Client: The target is a phage family protein from Oscillospiraceae: MGLERRIYRFVDSGSDPIGIFISRLEPKMQQKIRTQIKVLTAPQCSFQPPLVKAFRLDRYKGFYELRIRLRQMVRIIFYINTEGDIVLLHGFVKRHERATEQALETARARKLALASGTAGITKLDFISGGDFDAKTL

My starting nanobody, numbered sequentially, is: QVQLVESGGGLVQPGGSLRLSCAASGSGIRILLAGWYRQAPGEQRESVASMLLGGDTGYADSVKGRFTISRDNAKNTVALQMNSLKPEDTAVYYCHAIIESRGRVQSYWGQGTQVTVSS

Predicted complex (target, then binder):
Amino acid sequence: MGLERRIYRFVDSGSDPIGIFISRLEPKMQQKIRTQIKVLTAPQCSFQPPLVKAFRLDRYKGFYELRIRLRQMVRIIFYINTEGDIVLLHGFVKRHERATEQALETARARKLALASGTAGITKLDFISGGDFDAKTL
Amino acid sequence: QVQLVESGGGLVQPGGSLRLSCAASGSGIRILLAGWYRQAPGEQRESVASMLLGGDTGYADSVKGRFTISRDNAKNTVALQMNSLKPEDTAVYYCHAIIESRGRVQSYWGQGTQVTVSS
């Protein structure tokens, strides 16, 4: 029996771009995002469709896309760190194919900033009786 | 406490059909993701089909157009309709689910059910 996988999100100079992105979405979309992120915390969760897409191109190898569909097609780019935990890097609404490439470039830059120590991560809490904090989301 | 029980396997001729069913036991559960995996002798276990709580589905390329996953949330059951079966579909099929219960999210597997496609 494996331990639950932890979820972290990118932060930079007190800015929480993942939290801000999610907080501006419709309440039903926020709820669906919470539910699908919960799935990622399960031990033995496979990173495959319909939940996740892995990128094959060498430049983006190691990046994954969490896929949430309702009225909008929401995507959250993430990677898996050396401890096996998830780090959310960038959220966006996919309107066309170039949106994904632009998002991947943003995510790649953010991962480099984490590696160089110029940015950080904070834990994404899933708590009974508690949702994402609106200010930190 | 939560158990997954598969049924519906068996022996069938090529071109035939089978319907697998998986029932999740337990009160106060929410199936966030459910799916089917299969494993043939000497092979690694592979994903066949999966479905999110909201209805989004995914299929292995080898079964697309032949297999259909469905779920009944009121009965906490997940089914796999397998049509146009081929000998290479022969395997033990496992139900898998990621279930939220009492604020915890855990992964569960069924015991497996044998599907044999042979003349």

Consultant: All the structures and shifts in binding we discuss are computed, not measured.

Client: What happens with p.Leu52Val and p.Val105Ile in the binder?

Consultant: Leu52 in CDR2 rests on the target's Pro50 and Leu51. Val105 in CDR3 lies against target Lys38 and Ala42, its backbone hydrogen-bonding to Glu4. Predicted binding is greatly reduced, and no reliable pose emerges. Valine may be too short at 52, or isoleucine awkward at 105. The starting sequence remains the baseline.

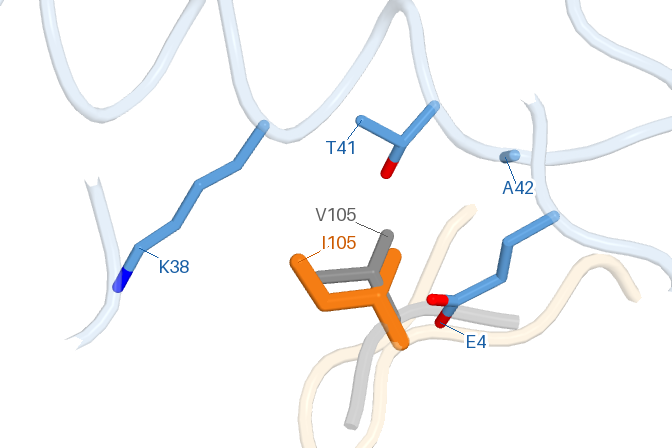
p.Val105Ile beside target Glu4, Lys38, Thr41 and Ala42, with the old side chain gray, the new one orange and target residues blue. Dashes in these pictures mark polar contacts in a single prediction; the text goes by what most predictions agree on, which may be fewer bonds.

Client: And p.Arg104Ser with p.Ser107Asp?

Consultant: Both sit in CDR3, where Arg104 grazes the target's Glu4 and Ser107 brushes its Pro43 and Gln44. Predicted affinity is higher, so both enter the baseline. Ser104 makes no lasting contact, but Asp107 nestles against Gln44 and hydrogen-bonds to its backbone and side chain. A carboxylate accepts hydrogen bonds well, which probably helps, though removing the arginine could also contribute.

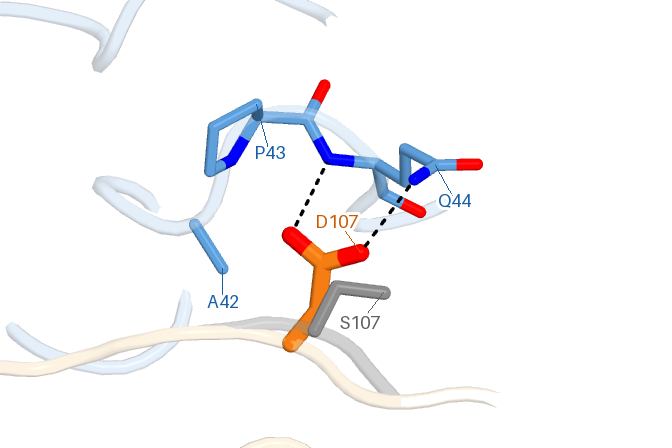
p.Ser107Asp with target Ala42, Pro43 and Gln44.

Client: How about p.Leu53Phe and p.Gln106Thr?

Consultant: Leu53 in CDR2 only skims target Thr35, and Gln106 in CDR3 hardly reaches target Glu4. The modelled interface improves, and both changes are kept. Phe53 lies against Lys32, Thr35 and Gln36 on a target helix, while Thr106 lightly touches the target's Ala42 and Pro43. A broad ring can cover the carbon-rich parts of polar side chains, making phenylalanine the likelier contributor.

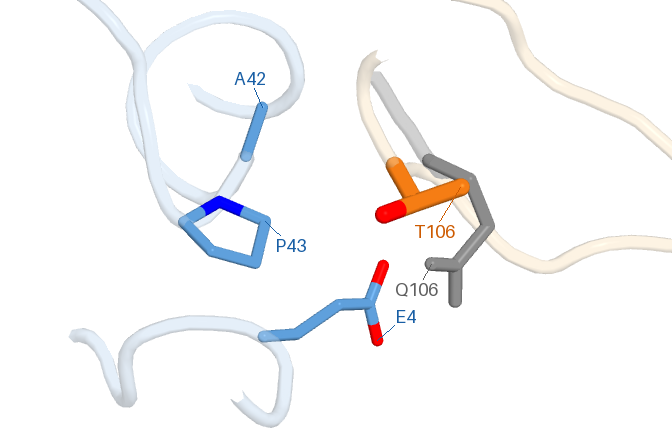
p.Gln106Thr with target Glu4, Ala42 and Pro43.

Client: What do p.Arg30Gln and p.Leu52Ala do?

Consultant: Arg30 in CDR1 sits near the target's Lys38, another positive charge, and Leu52 covers target Pro50 and Leu51. Predicted affinity is far lower, so the baseline stays. Gln30 has no stable partner, and Ala52 reaches only Leu51, although binder Leu32 and Glu100 gain packing against Lys38. Both designs that shorten Leu52 fare badly, suggesting that its bulk matters, but neither changes it alone.

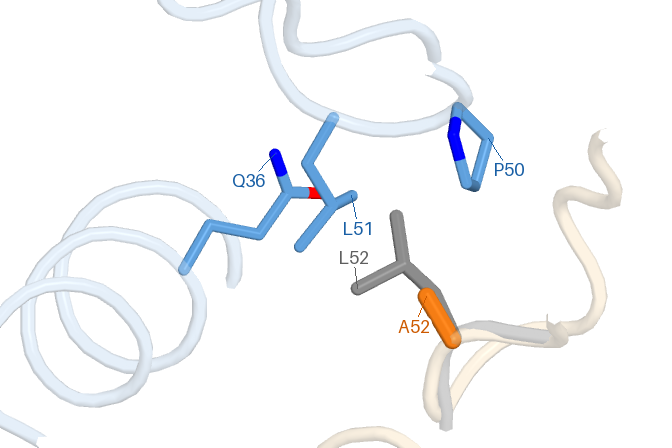
p.Leu52Ala with target Gln36, Pro50 and Leu51.

Client: What about p.Gly54Asp together with p.Glu100Gly?

Consultant: Gly54 in CDR2 has no regular contact, while Glu100 in CDR3 forms a salt bridge with target Lys38. Predicted binding is improved, and this becomes the baseline. Gly100 gives up that bridge, but Asp54 lies against target Lys32 and forms another. The pose shifts: binder Ser50 hydrogen-bonds to target Gln48, Val105 gains packing on target Glu4 and Ala42, Arg30 leaves Lys38, and Leu52 leaves Pro50. The gain may come from the new charge pair, the resettling, or both.

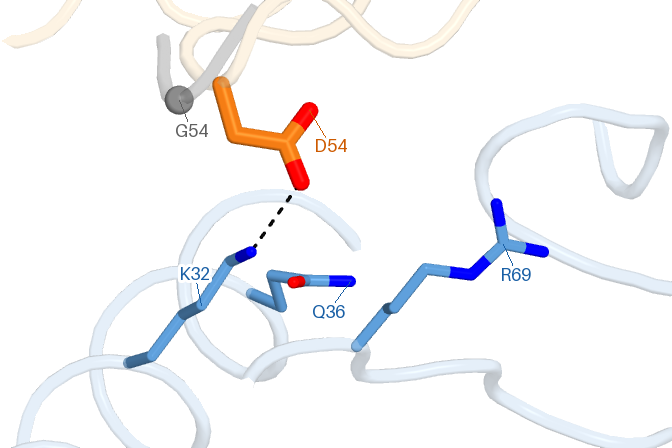
p.Gly54Asp with target Lys32, Gln36 and Arg69.

Client: Suppose we make p.Val105Asp and p.Thr106Ile?

Consultant: Val105 is tucked against the target's Glu4, Lys38 and Ala42, with its backbone bonded to Glu4. Thr106 just brushes target Pro43. The modelled interface deteriorates sharply, and neither change is kept. The nanobody takes a different pose, with Asp105 forming a salt bridge to target Arg34 and a backbone hydrogen bond to target Phe126, and Ile106 grazing Lys38. A carboxylate probably suits the original, snug site beside Glu4 poorly.

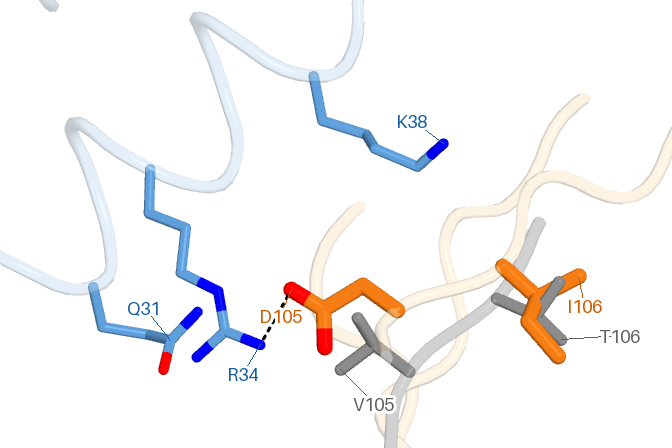
p.Val105Asp and p.Thr106Ile, with the old binder overlaid on the new pose, near target Gln31, Arg34 and Lys38.

Client: How do p.Ile98Val and p.Arg102Asn fare?

Consultant: In CDR3, Ile98 contacts target Val39, Ala42 and Cys45, while Arg102 skims target Ala134. Predicted binding is essentially unchanged, so the baseline stands. Val98 keeps Val39 and Ala42 but misses Cys45, and Asn102 has no steady partner. Binder Asp107 trades its hydrogen bond to the Gln44 side chain for packing against Ala42 and Pro43. This nonpolar patch seems to tolerate a slightly smaller side chain.

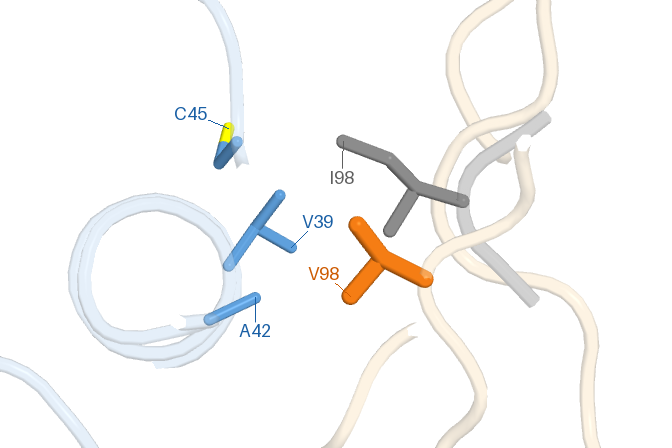
p.Ile98Val with target Val39, Ala42 and Cys45.

Client: And p.Ser104Thr with p.Asp107Gln?

Consultant: Ser104 lightly touches target Glu4 and Lys38, and Asp107 hydrogen-bonds to the backbone and side chain of target Gln44. Predicted affinity is much lower, and the pair is dropped. Thr104 grazes target Glu4 and Phe132. Gln107 still bonds to Gln44, but its backbone partner becomes target Pro43, and the binder's framework Trp109 loses its own hydrogen bond to Gln44. The longer side chain may disturb the arrangement around that glutamine.

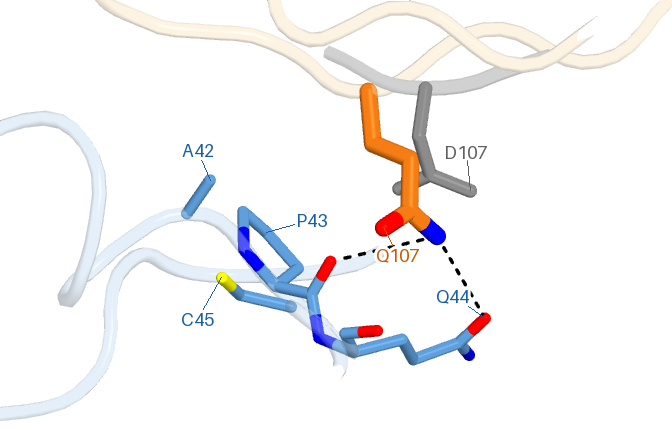
p.Asp107Gln with target Ala42, Pro43, Gln44 and Cys45.

Client: What comes of p.Thr57Ile and p.Asp107Leu?

Consultant: Thr57 in CDR2 has only a glancing contact with target Pro50, whereas Asp107 both packs and hydrogen-bonds with target Gln44. Predicted binding is reduced, leaving the baseline in place. Ile57 still only glances off Pro50, and Leu107 keeps the packing, but its side chain cannot hydrogen-bond. Binder Leu33, Ser50 and Trp109 also lose their contacts with target Val39, Gln48 and Gln44, respectively. Similar shape apparently cannot replace aspartate's polarity.

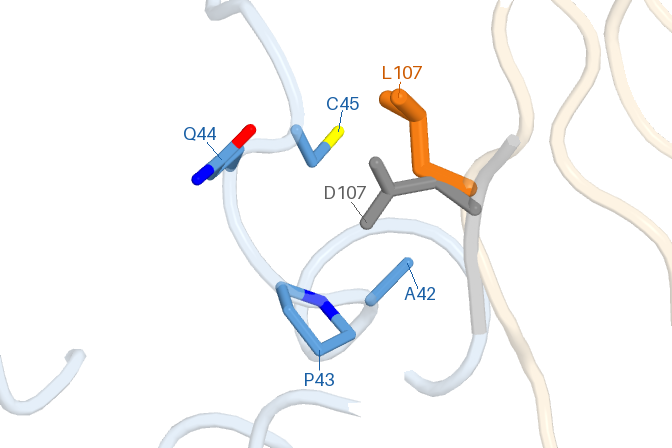
p.Asp107Leu with target Ala42, Pro43, Gln44 and Cys45.

Client: What about p.Arg30Tyr and p.Asp54Asn?

Consultant: In the baseline, Arg30 lies against the target's terminal Leu137 and hydrogen-bonds to its backbone, while Asp54 pairs with target Lys32. The modelled interface deteriorates badly, so both are discarded. The nanobody binds in another pose, with Tyr30 brushing target Thr35 and Asn54 resting on target Pro50. Each change removes a charge and a polar contact that may help orient the binder, so either could be responsible.

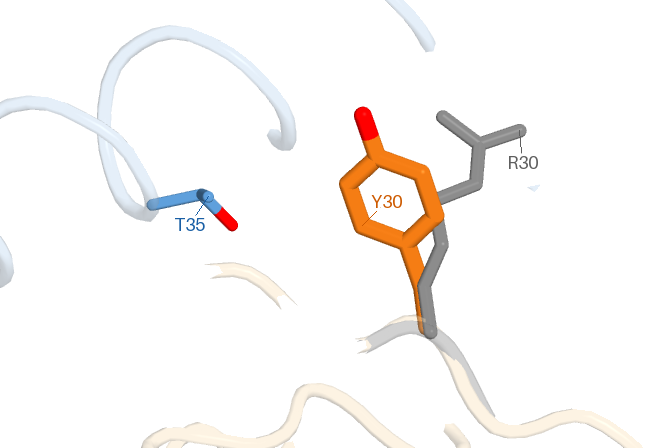
p.Arg30Tyr near target Thr35, with the old binder overlaid on the new pose.

Client: And if p.Asp56Asn accompanies p.Asp107Leu?

Consultant: Asp56 in CDR2 rests on target Pro50 and forms a salt bridge with target Arg69, and Asp107 holds target Gln44. Predicted affinity is far lower, and the baseline stays. Asn56 keeps Pro50 without the bridge, and Leu107 merely packs. Binder Tyr37 and Ser50 lose their hydrogen bonds to target Gln48, as Trp109 does to Gln44. Leu107 again coincides with a loosened polar network, although Asn56 may add to the loss.

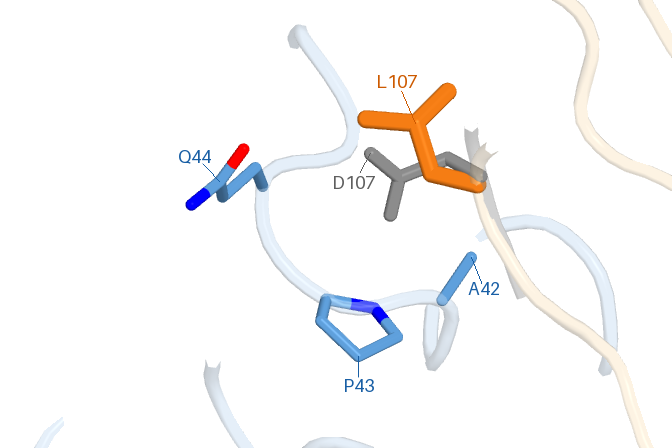
p.Asp107Leu with target Ala42, Pro43 and Gln44.

Client: How does the design with p.Ser50Arg and p.Gly103Tyr do?

Consultant: Ser50 in CDR2 hydrogen-bonds to target Gln48, and the backbone of Gly103 in CDR3 bonds to target Lys38. Predicted binding is severely reduced, and neither is carried forward. The pose shifts, leaving both new residues without stable contacts. Binder Tyr37 lets go of Gln48, and Val105 loses its packing on target Glu4 and Ala42. One or both sites probably lack room for a large side chain.

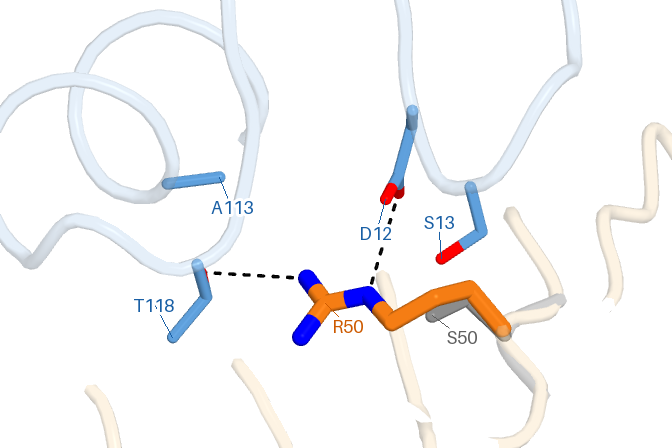
p.Ser50Arg, with the old binder overlaid on the new pose, and target Asp12, Ser13, Ala113 and Thr118.

Client: What happens with p.Asp56Ser and p.Arg102Thr?

Consultant: Asp56 contacts the target's Pro50 and pairs with its Arg69, while Arg102 grazes its Ala134. Predicted affinity is about the same, so the baseline is retained. Ser56 only brushes Pro50, and Thr102 makes no lasting contact. The Arg69 salt bridge therefore looks dispensable, and its loss alone is unlikely to explain the result with Asn56.

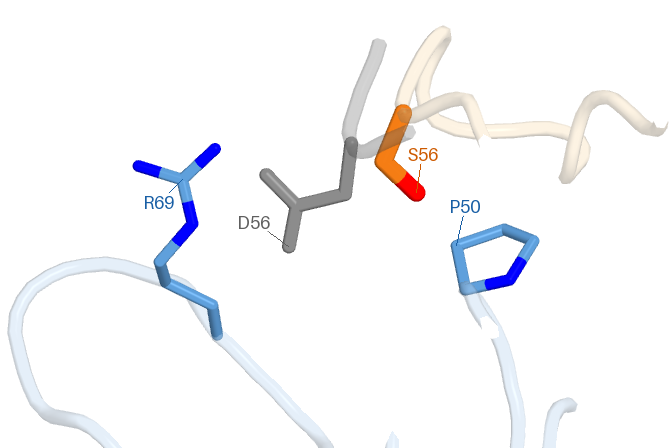
p.Asp56Ser with target Pro50 and Arg69.

Client: And p.Phe53Leu with p.Asp54Asn?

Consultant: Phe53 covers target Lys32, Thr35 and Gln36, and Asp54 forms its salt bridge with that same lysine. The modelled interface deteriorates drastically, and the pair is set aside. No trustworthy pose is found, so there are no new contacts to interpret. Losing ring and charge together may release CDR2 from the helix. Leu53 allows a pose in the starting design, however, which casts some suspicion on Asn54.

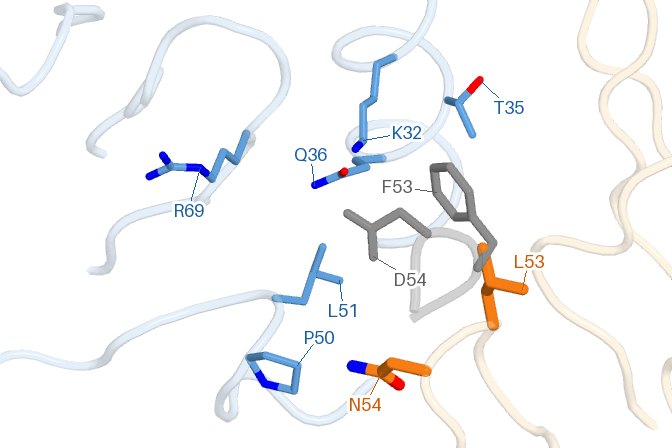
p.Phe53Leu and p.Asp54Asn with target Lys32, Thr35, Gln36, Pro50, Leu51 and Arg69.

Client: What do p.Leu33Tyr and p.Ser104Phe give?

Consultant: Leu33 in CDR1 sits against target Val39, and Ser104 skims target Glu4 and Lys38. Predicted affinity is lower, so the baseline holds. Tyr33 reaches the target's Val39, Cys45, Pro50 and Leu51 and hydrogen-bonds to its Gln48 backbone, while Phe104 only brushes target Glu4, Lys38 and Phe132. These richer contacts do not explain the decline.

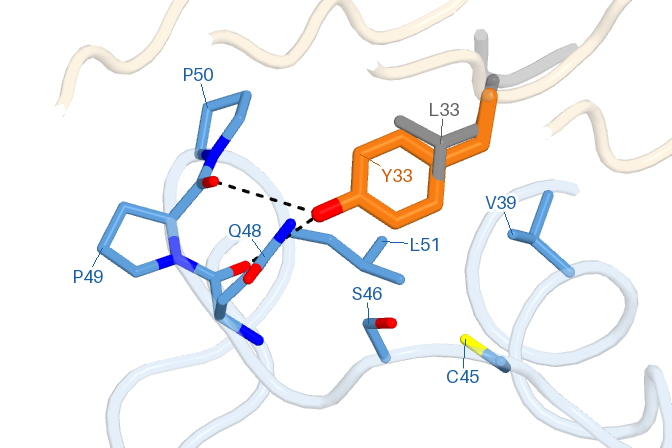
p.Leu33Tyr with target Val39, Cys45, Ser46, Gln48, Pro49, Pro50 and Leu51.

Client: How about p.Asp54Gly and p.Val105Ile?

Consultant: Asp54 pairs with target Lys32, and Val105 fits against target Glu4, Lys38 and Ala42. Predicted binding is reduced, and neither change is adopted. Gly54 loses the lysine. Ile105 keeps the backbone bond to Glu4 and the packing on Glu4 and Lys38, but contacts target Val39 in place of Ala42. The missing salt bridge is a plausible cause, though isoleucine may also fit less well.

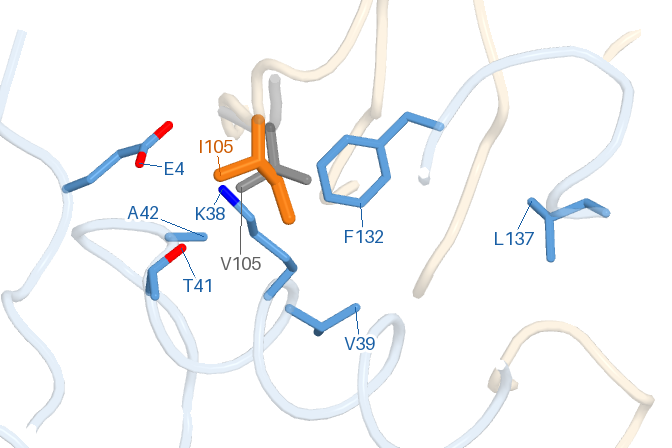
p.Val105Ile with target Glu4, Lys38, Val39, Thr41, Ala42, Phe132 and Leu137.

Client: Which design is best overall?

Consultant: The baseline carrying p.Leu53Phe, p.Gly54Asp, p.Glu100Gly, p.Arg104Ser, p.Gln106Thr and p.Ser107Asp. Its predicted binding is greatly improved over the start, and its interface is modelled with confidence. The sequence is: QVQLVESGGGLVQPGGSLRLSCAASGSGIRILLAGWYRQAPGEQRESVASMLFDGDTGYADSVKGRFTISRDNAKNTVALQMNSLKPEDTAVYYCHAIIGSRGSVTDYWGQGTQVTVSS

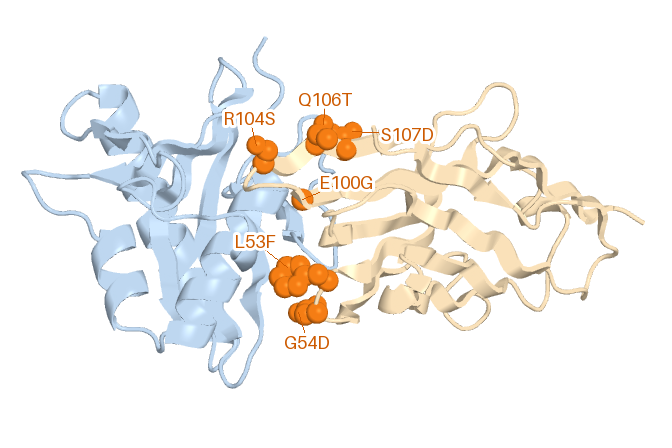
The final complex, with the target pale blue, the binder pale orange and side chains that differ from the start as orange spheres.

Client: So what does this target want from a binder?

Consultant: With the caution that changes come in pairs, the predictions favor an aromatic ring at binder position 53 against the target's Lys32, Thr35 and Gln36, an acid at 54 for Lys32, and a short carboxylate at 107 sharing target Gln44 with Trp109. Moderate aliphatic side chains suit binder positions 32, 33, 98 and 105 around target Val39 and Ala42. The predictions also favor keeping the binder's Leu52, its Arg30 beside target Leu137, its Gly103 beside Lys38, and its Tyr37, Ser47 and Ser50 bonded to Gln48. Binder position 102 looks permissive, and 56 accepts serine.

The predictions argue against shortening binder residue 52, neutralizing 54, placing an acid at 105, lengthening 107 or making it nonpolar, and adding bulk at 50 and 103 or at 33 and 104, even when that bulk brings extra contacts.